# Mutating a minibinder against a bacterial S4 domain protein

The target was a bacterial RNA-binding S4 domain-containing protein, possibly a single domain of it.

Target sequence: MRLDLFLKTSRLVKQRSLAKRACDGGRVKVGGRAAKASHHVHPGERLRIAYPTKVVEVEVVEVPEGNVSRARARELYRVLSEERVDEFWPDRAR

The binder was a helical miniprotein of 86 residues.

Starting sequence: HPELREVERLVESEAERELLYTAMRATAAVDRRNGTVTQRDIVRIFRRLYDTYRRAGISRDRFAELFDYGVIFILGGPAGAAALAQ

Structure prediction before any mutation:
């Protein structure tokens, strides 16, 4: 399964076009190296997704044949870490 | 426009829709004026909208999520990769 489709299928990214844009923008690493949207994902691979406000690292548990339910999507990976990279947004509005 | 359909799938309320459309119009104005849009421009736009949309009921964490996707929408792809390298 392509990386962009896996990110969407696992719901790590909400839409495939966003997943592709994130890969093309250098925001996704596989095994520590920047990966193209066309990279084929395998179980055991570590994905690092650099959102603008946080970095999430996951291990791929299962690569499905196609689309899956929301509940099943959470079973496709295991979260290794999540780190907030900035504090732009205060806790309360003024 | 294809990004508008993606925005409609992303938003969970009228307030969120209004936030993203307002931010998109503001970034388009920056692009027209400067010929480019940076992440700093998008941060500046969203910070200006923050208090309004927090009061409208968008949580801090949800606002941060919508900002993250806004940056990816605008700066994603080959052009976005070049901008991030600067």
């Amino acid at each position: 399964m392509r990386l962009d489709l896996f990110l969407k299928t696992s719901r790590l990214v909400k839409q495939r076009s966003l997943a592709k844009r994130a890969c093309d923008g250098g925001r996704v690493k596989v095994g520590g190296r920047a990966a193209k949207a066309s990279h084929h994902v395998h179980p055991g691979e570590r994905l690092r997704i650099a959102y603008p406000t946080k970095v999430v690292e996951v291990e791929v548990v299962e690569v499905p044949e196609g689309n899956v339910s929301r509940a099943r999507a959470r079973e496709l990976y295991r979260v290794l870490s999540e780190e907030r990279v900035d504090e732009f947004w205060p806790d309360r509005a003024r | 426009h294809p990004e508008l359909r993606e925005v409609e799938r992303l938003v969970e309320s009228e307030a969120e829709r209004e936030l993203l459309y307002t931010a998109m119009r503001a970034t388009a104005a920056v692009d027209r004026r400067n010929g480019t849009v940076t992440q700093r421009d998008i941060v500046r736009i969203f910070r200006r909208l923050y208090d309004t949309y927090r009061r409208a009921g968008i949580s801090r964490d949800r606002f941060a999520e919508l900002f993250d996707y806004g940056v990816i929408f605008i700066l994603g792809g080959p052009a976005g990769a070049a901008a991030l390298a600067q």

The site on the target included a loop and helix running from L12 to R27, a strand and loop at Y51, P52 and T53, and the C-terminal stretch from V85 to R94. All structures and binding changes described here came from a computational model, and none was observed in an experiment.

Each variant was made from the current lead and compared with it, beginning with the starting design.

## 1. I to T at position 72

Mutating I to T at position 72 weakened predicted binding. On binder helix 4, I72 had nestled among target L18, R21, A22 and P52, whereas the threonine variant could not be placed reliably. Threonine keeps the branched shape but is smaller and polar, so it probably covered this largely nonpolar patch less well.

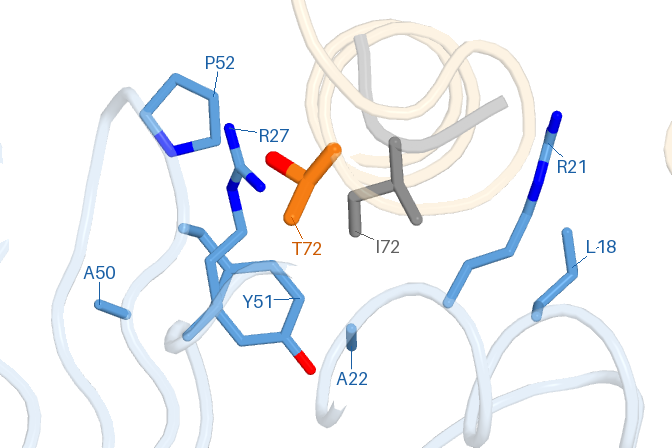
I to T at binder position 72, with the old side chain in gray, the new one in orange, and target residues including L18, R21, A22 and P52 in blue. In every panel, a dashed line is a polar contact in that particular model; a bond that most other predictions lack is treated as absent in the text.

## 2. D to V at position 68

Predicted binding was weaker with D to V at position 68. This helix 4 aspartate had rested against target P52 and T53, hydrogen bonding to both the backbone and side chain of T53. The variant had no dependable pose, but a valine side chain cannot form those bonds, which may explain the loss.

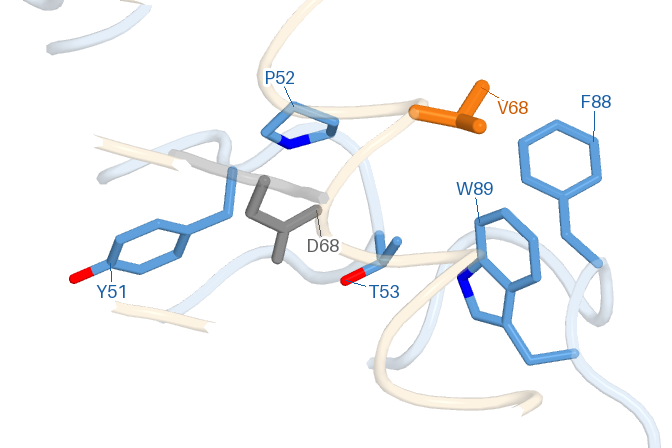
D to V at position 68, overlaid on the lead's pose near target Y51, P52 and T53.

## 3. Y to D at position 69

The mutation of Y to D at position 69 gave weaker predicted binding. The tyrosine, also on helix 4, had lain across target K14 and L18. Aspartate could in principle pair with the lysine, but no trustworthy arrangement emerged. The ring's broad surface was probably worth more here than a negative charge.

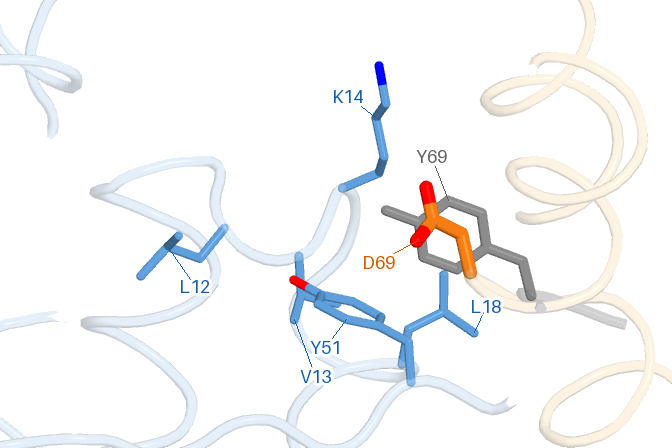
Y to D at position 69, superimposed on the lead's pose beside target K14 and L18.

## 4. A to Q at position 81

With A to Q at position 81, predicted binding weakened. A81, on binder helix 5, had touched target G25, where the lack of a side chain allows a close approach to the backbone. Glutamine may have been too long for that space, although the variant's placement was too uncertain to show it.

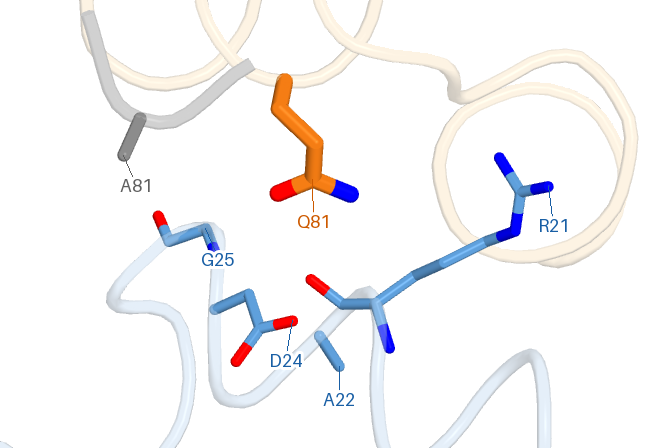
A to Q at position 81, laid onto the lead's pose near target D24 and G25.

## 5. F to E at position 63

Changing F to E at position 63 made predicted binding weaker. From helix 4, F63 had leaned against target W89, and the glutamate variant gave no convincing complex. A likely cause was the exchange of an aromatic partner for a carboxylate, which is costly to shield from water beside a tryptophan.

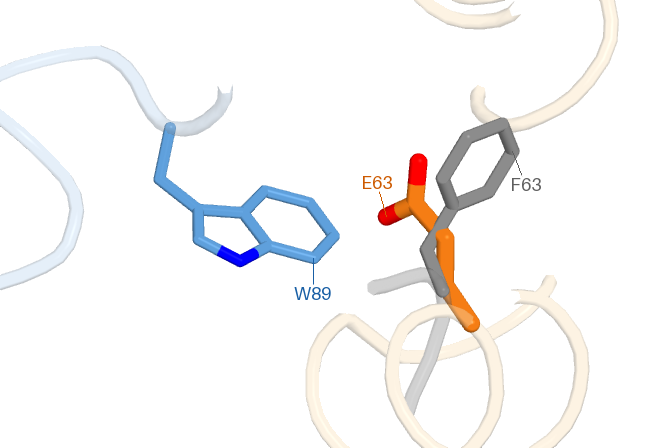
F to E at position 63, shown with target W89.

## 6. F to L at position 46

The variant with F to L at position 46 was predicted to bind more weakly. F46 had met target W89 from binder helix 3, while the leucine's contacts could not be established. Since leucine is also hydrophobic, the result suggested that the size or flat shape of the ring mattered.

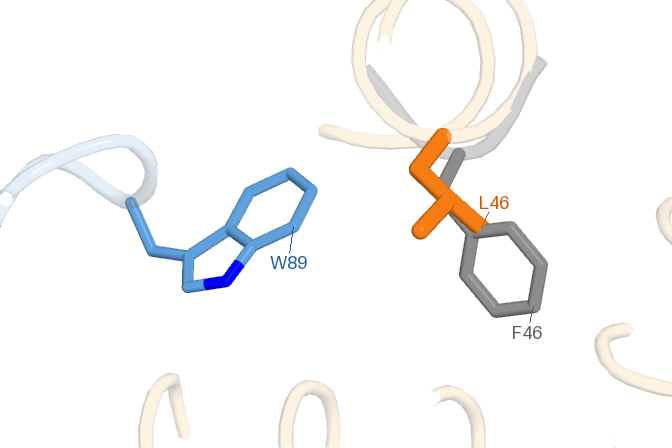
F to L at position 46, overlaid on the lead's pose next to target W89.

## 7. F to E at position 67

Weaker predicted binding followed the mutation of F to E at position 67. This helix 4 ring had bridged different parts of the target, touching P52 and T53 as well as W89. No reliable pose was found with glutamate, whose charge presumably suited that mostly nonpolar junction poorly.

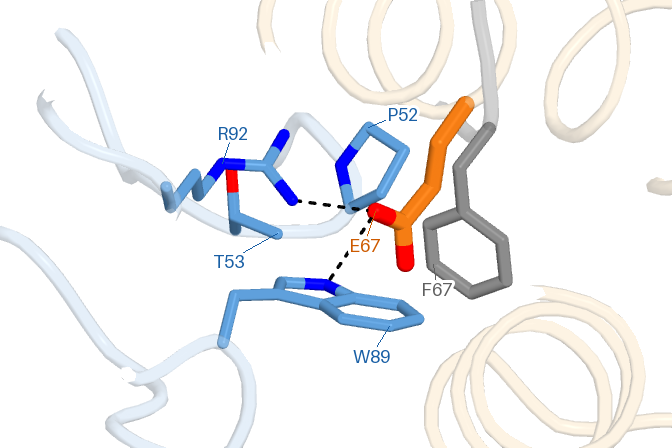
F to E at position 67, with target P52, T53, W89 and R92.

## 8. A to Y at position 81

Mutating A to Y at position 81 left predicted binding weaker. The alanine had sat against target G25, and the tyrosine variant could not be positioned with confidence. Tyrosine and glutamine differ chemically but are both much larger than alanine, so limited room was the simplest reading of the pair.

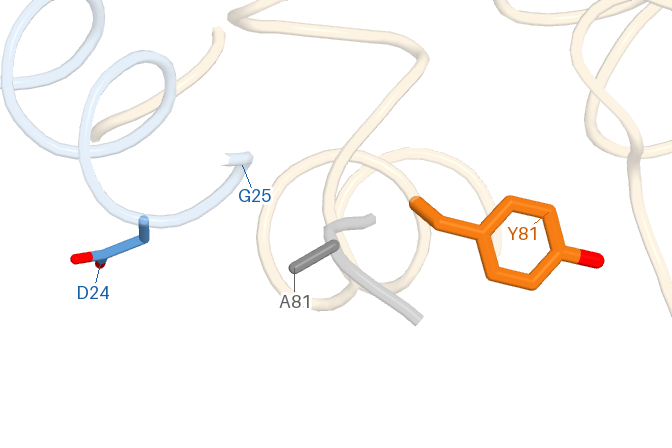
A to Y at position 81, superimposed on the lead's pose by target D24 and G25.

## 9. D to M at position 68

Predicted binding weakened on changing D to M at position 68. Methionine is flexible and might have lain along target P52, but it could not reproduce the aspartate's hydrogen bonds to T53. The pose was unresolved, though as with valine, nonpolar surface seemed a poor substitute for those bonds.

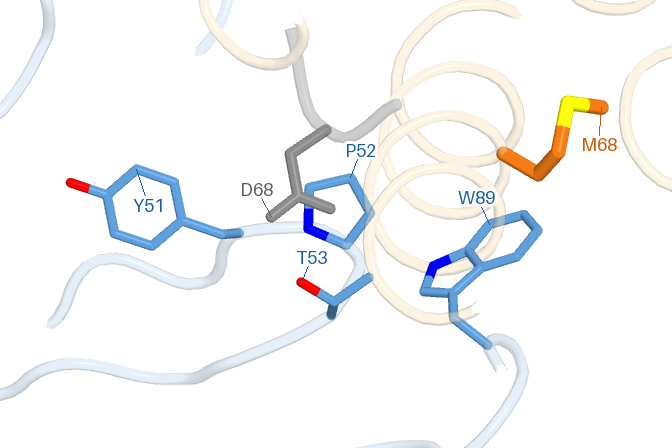
D to M at position 68, laid onto the lead's pose near target P52 and T53.

## 10. D to K at position 68

Reversing the charge with D to K at position 68 produced weaker predicted binding. Lysine's charged amine cannot accept hydrogen bonds from target T53 as aspartate could, and no clear binding mode remained. Together with valine and methionine, it pointed to a need for a short hydrogen bond acceptor.

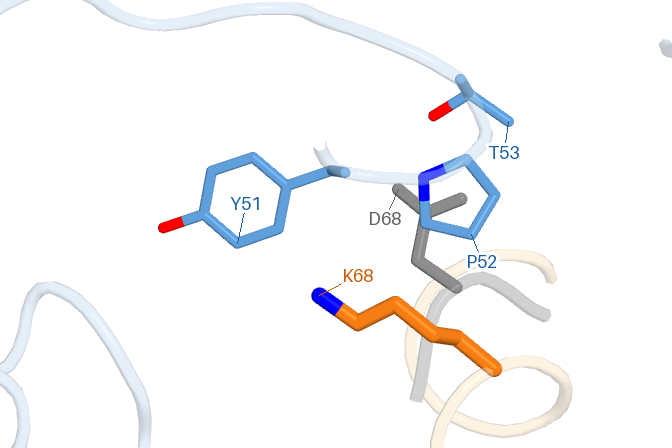
D to K at position 68, overlaid on the lead's pose with target Y51, P52 and T53.

## 11. R to I at position 55

For R to I at position 55, the prediction was weaker binding. R55 had reached from helix 3 to hydrogen bond with the backbone of target R94, the last residue of the sequence. The variant's contacts were uncertain, but isoleucine's lack of a side-chain donor offered a plausible explanation.

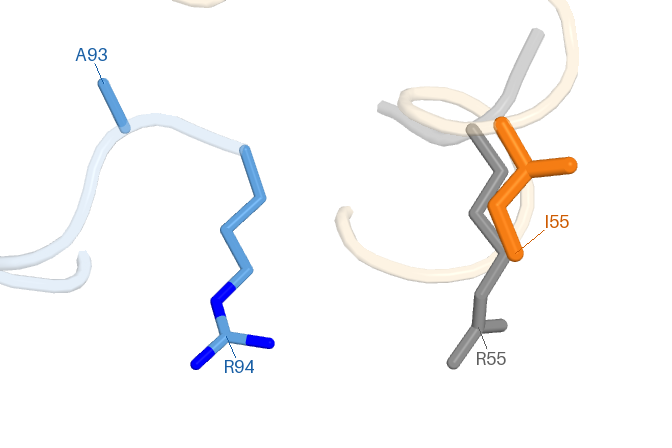
R to I at position 55, beside target A93 and R94.

## 12. R to W at position 55

The mutation of R to W at position 55 weakened predicted binding. Tryptophan has a donor in its ring, yet no credible pose showed it taking over the arginine's bond to the target R94 backbone. With isoleucine, this suggested that arginine's flexible reach or positive charge counted for more than bulk.

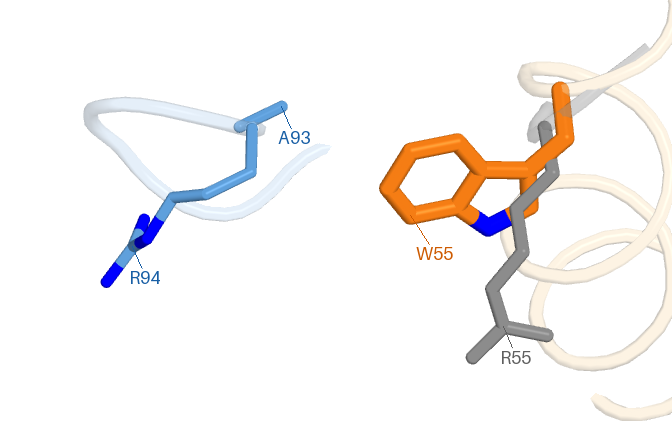
R to W at position 55, shown with target A93 and R94.

## 13. G to A at position 70

Changing G to A at position 70 made predicted binding much stronger, and this variant became the current lead. Neither residue made a consistent contact with the target, so direct packing did not explain the gain. Position 70 lay within helix 4, and alanine favors a helix more than glycine does, so it may have steadied the segment carrying D68, Y69 and I72.

The interface also shifted elsewhere. Binder V7 came against target L18, and binder Q39 and I42 against target F88. Meanwhile, binder R47 lost its packing and backbone hydrogen bond with F88, and binder Y50 lost its bond to the backbone of target P90.

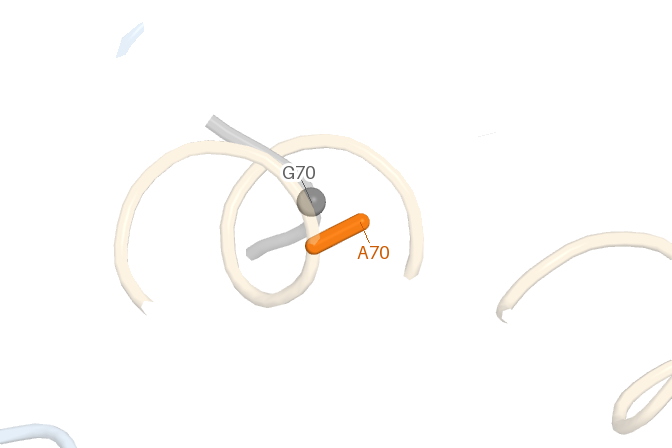
G to A at position 70, with no target residue near enough to be drawn.

## 14. Q to Y at position 39

With Q to Y at position 39, predicted binding was much weaker than for the current lead, which now carried A70. On helix 3, Q39 had packed against target F88, whereas tyrosine only grazed target P52 and E87. Binder I42 also lost F88, and binder E6 and V7 stopped packing against target Q15 and L18.

New contacts from binder A64 to target T53 and binder I72 to target Y51 evidently did not compensate. The rigid ring may have disturbed how the whole binder sat.

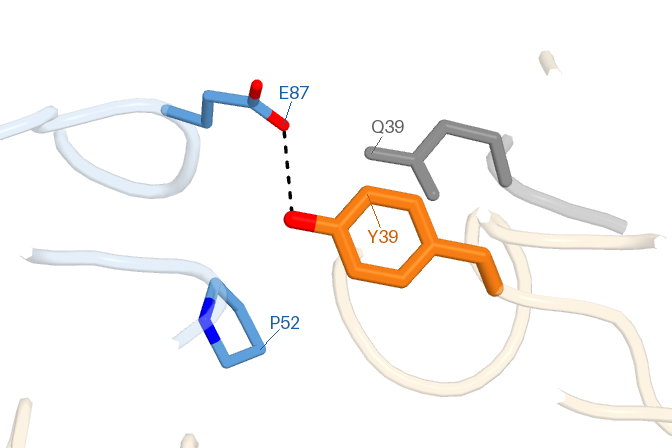
Q to Y at position 39 near target P52 and E87, with the previous binder laid onto the variant's pose.

## 15. I to D at position 72

Predicted binding became far weaker with I to D at position 72. In the current lead, I72 touched target L18, R21, A22, R27 and P52. Aspartate kept P52 and formed a salt bridge with R27, but let go of the target helix. So did binder E3, E6 and V7, which lost their respective links to target R21, S17 and L18.

Hydrogen bonds appeared from binder Q39 to target E87 and from binder Y69 to target Q15. Even so, as with threonine, polarity seemed unable to replace the isoleucine's hydrophobic fit.

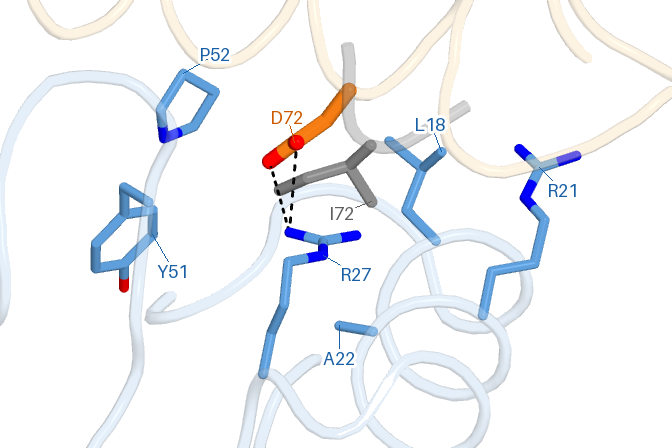
I to D at position 72, among target L18, R21, A22, R27 and P52.

## 16. F to N at position 67

Mutating F to N at position 67 gave weaker predicted binding. In the current lead, the ring's steady contact was with target T53, while asparagine had no lasting partner. Binder A64 picked up a contact with T53, apparently without making up the difference. Both this and the glutamate variant suggested a preference for a large nonpolar side chain.

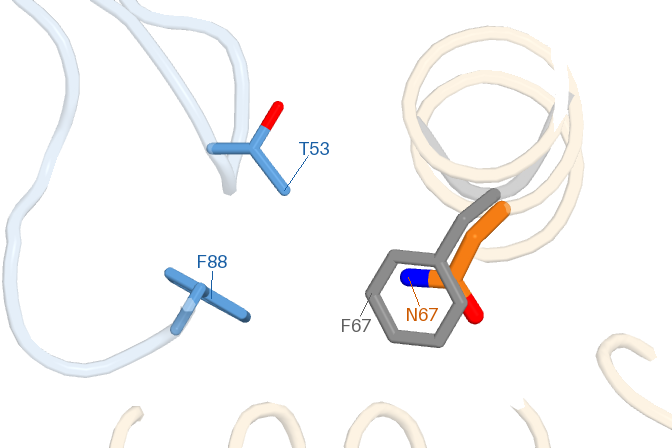
F to N at position 67, with target T53 and F88.

## 17. R to A at position 60

The variant with R to A at position 60 had much weaker predicted binding. R60, on helix 4, had lain against target W89, though close to the like charge of target R84. Alanine removed that possible repulsion but lost W89 and merely brushed target R92.

Binder R47 gained contacts with target F88 and W89, while helix 1 lost its salt bridge to target R21 and its packing from E6 and V7. The long arginine probably helped hold the target's C-terminal stretch in a favorable arrangement.

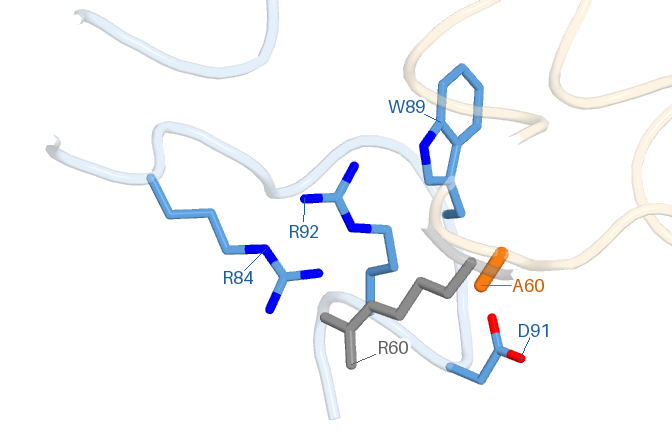
R to A at position 60, shown with target R84, W89, D91 and R92.

## 18. I to L at position 42

Predicted binding was stronger with I to L at position 42, making this variant the current lead. Both side chains reached from helix 3 to pack against target F88. Elsewhere, binder Q39 gained a hydrogen bond to target E87, and binder R60 no longer sat close to target R84.

Leucine branches farther from the backbone and suits a helix better than isoleucine, so it may have allowed a more comfortable fit while preserving the hydrophobic contact.

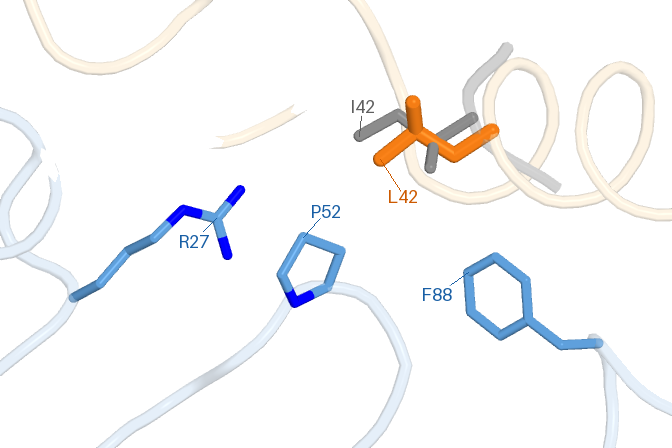
I to L at position 42, with target R27, P52 and F88.

## The final design and what this target wants

The best design combined G to A at position 70 with I to L at position 42. Its predicted binding was much stronger than that of the starting design, and its interface was modelled with confidence.

Final sequence: HPELREVERLVESEAERELLYTAMRATAAVDRRNGTVTQRDLVRIFRRLYDTYRRAGISRDRFAELFDYAVIFILGGPAGAAALAQ

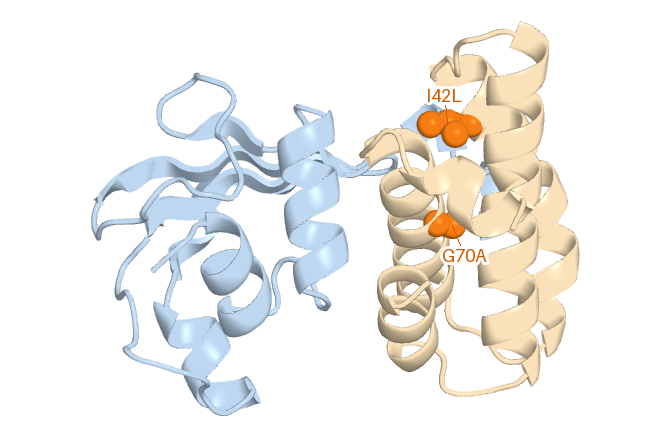
The whole final complex, with the target in pale blue, the binder in pale orange and the mutated side chains L42 and A70 as orange spheres.

The predictions favored an interface centered on binder helix 4. It called for a hydrophobic side chain at 72 between the target helix and P52, aspartate at 68 to hydrogen bond with target T53, and aromatic rings at 67 against T53 and at 69 against target K14 and L18. Alanine was much preferred to glycine at 70, probably as support for the helix.

Around target F88 and W89, the predictions favored leucine at binder position 42, phenylalanine at 46, a long arginine at 60, and glutamine over tyrosine at 39, beside target E87. Binder E3, E6 and V7 were never mutated, but some of their contacts vanished in every large predicted loss, so they appeared worth preserving. Binder R55, F63 and A81 outperformed their replacements in the starting design, although they made no steady target contact in the final one.

On these predictions, the changes to avoid were polar or charged replacements at the hydrophobic contacts, extra bulk at 39 or 81, loss of the acceptor at 68, and trimming the side chains that met target W89.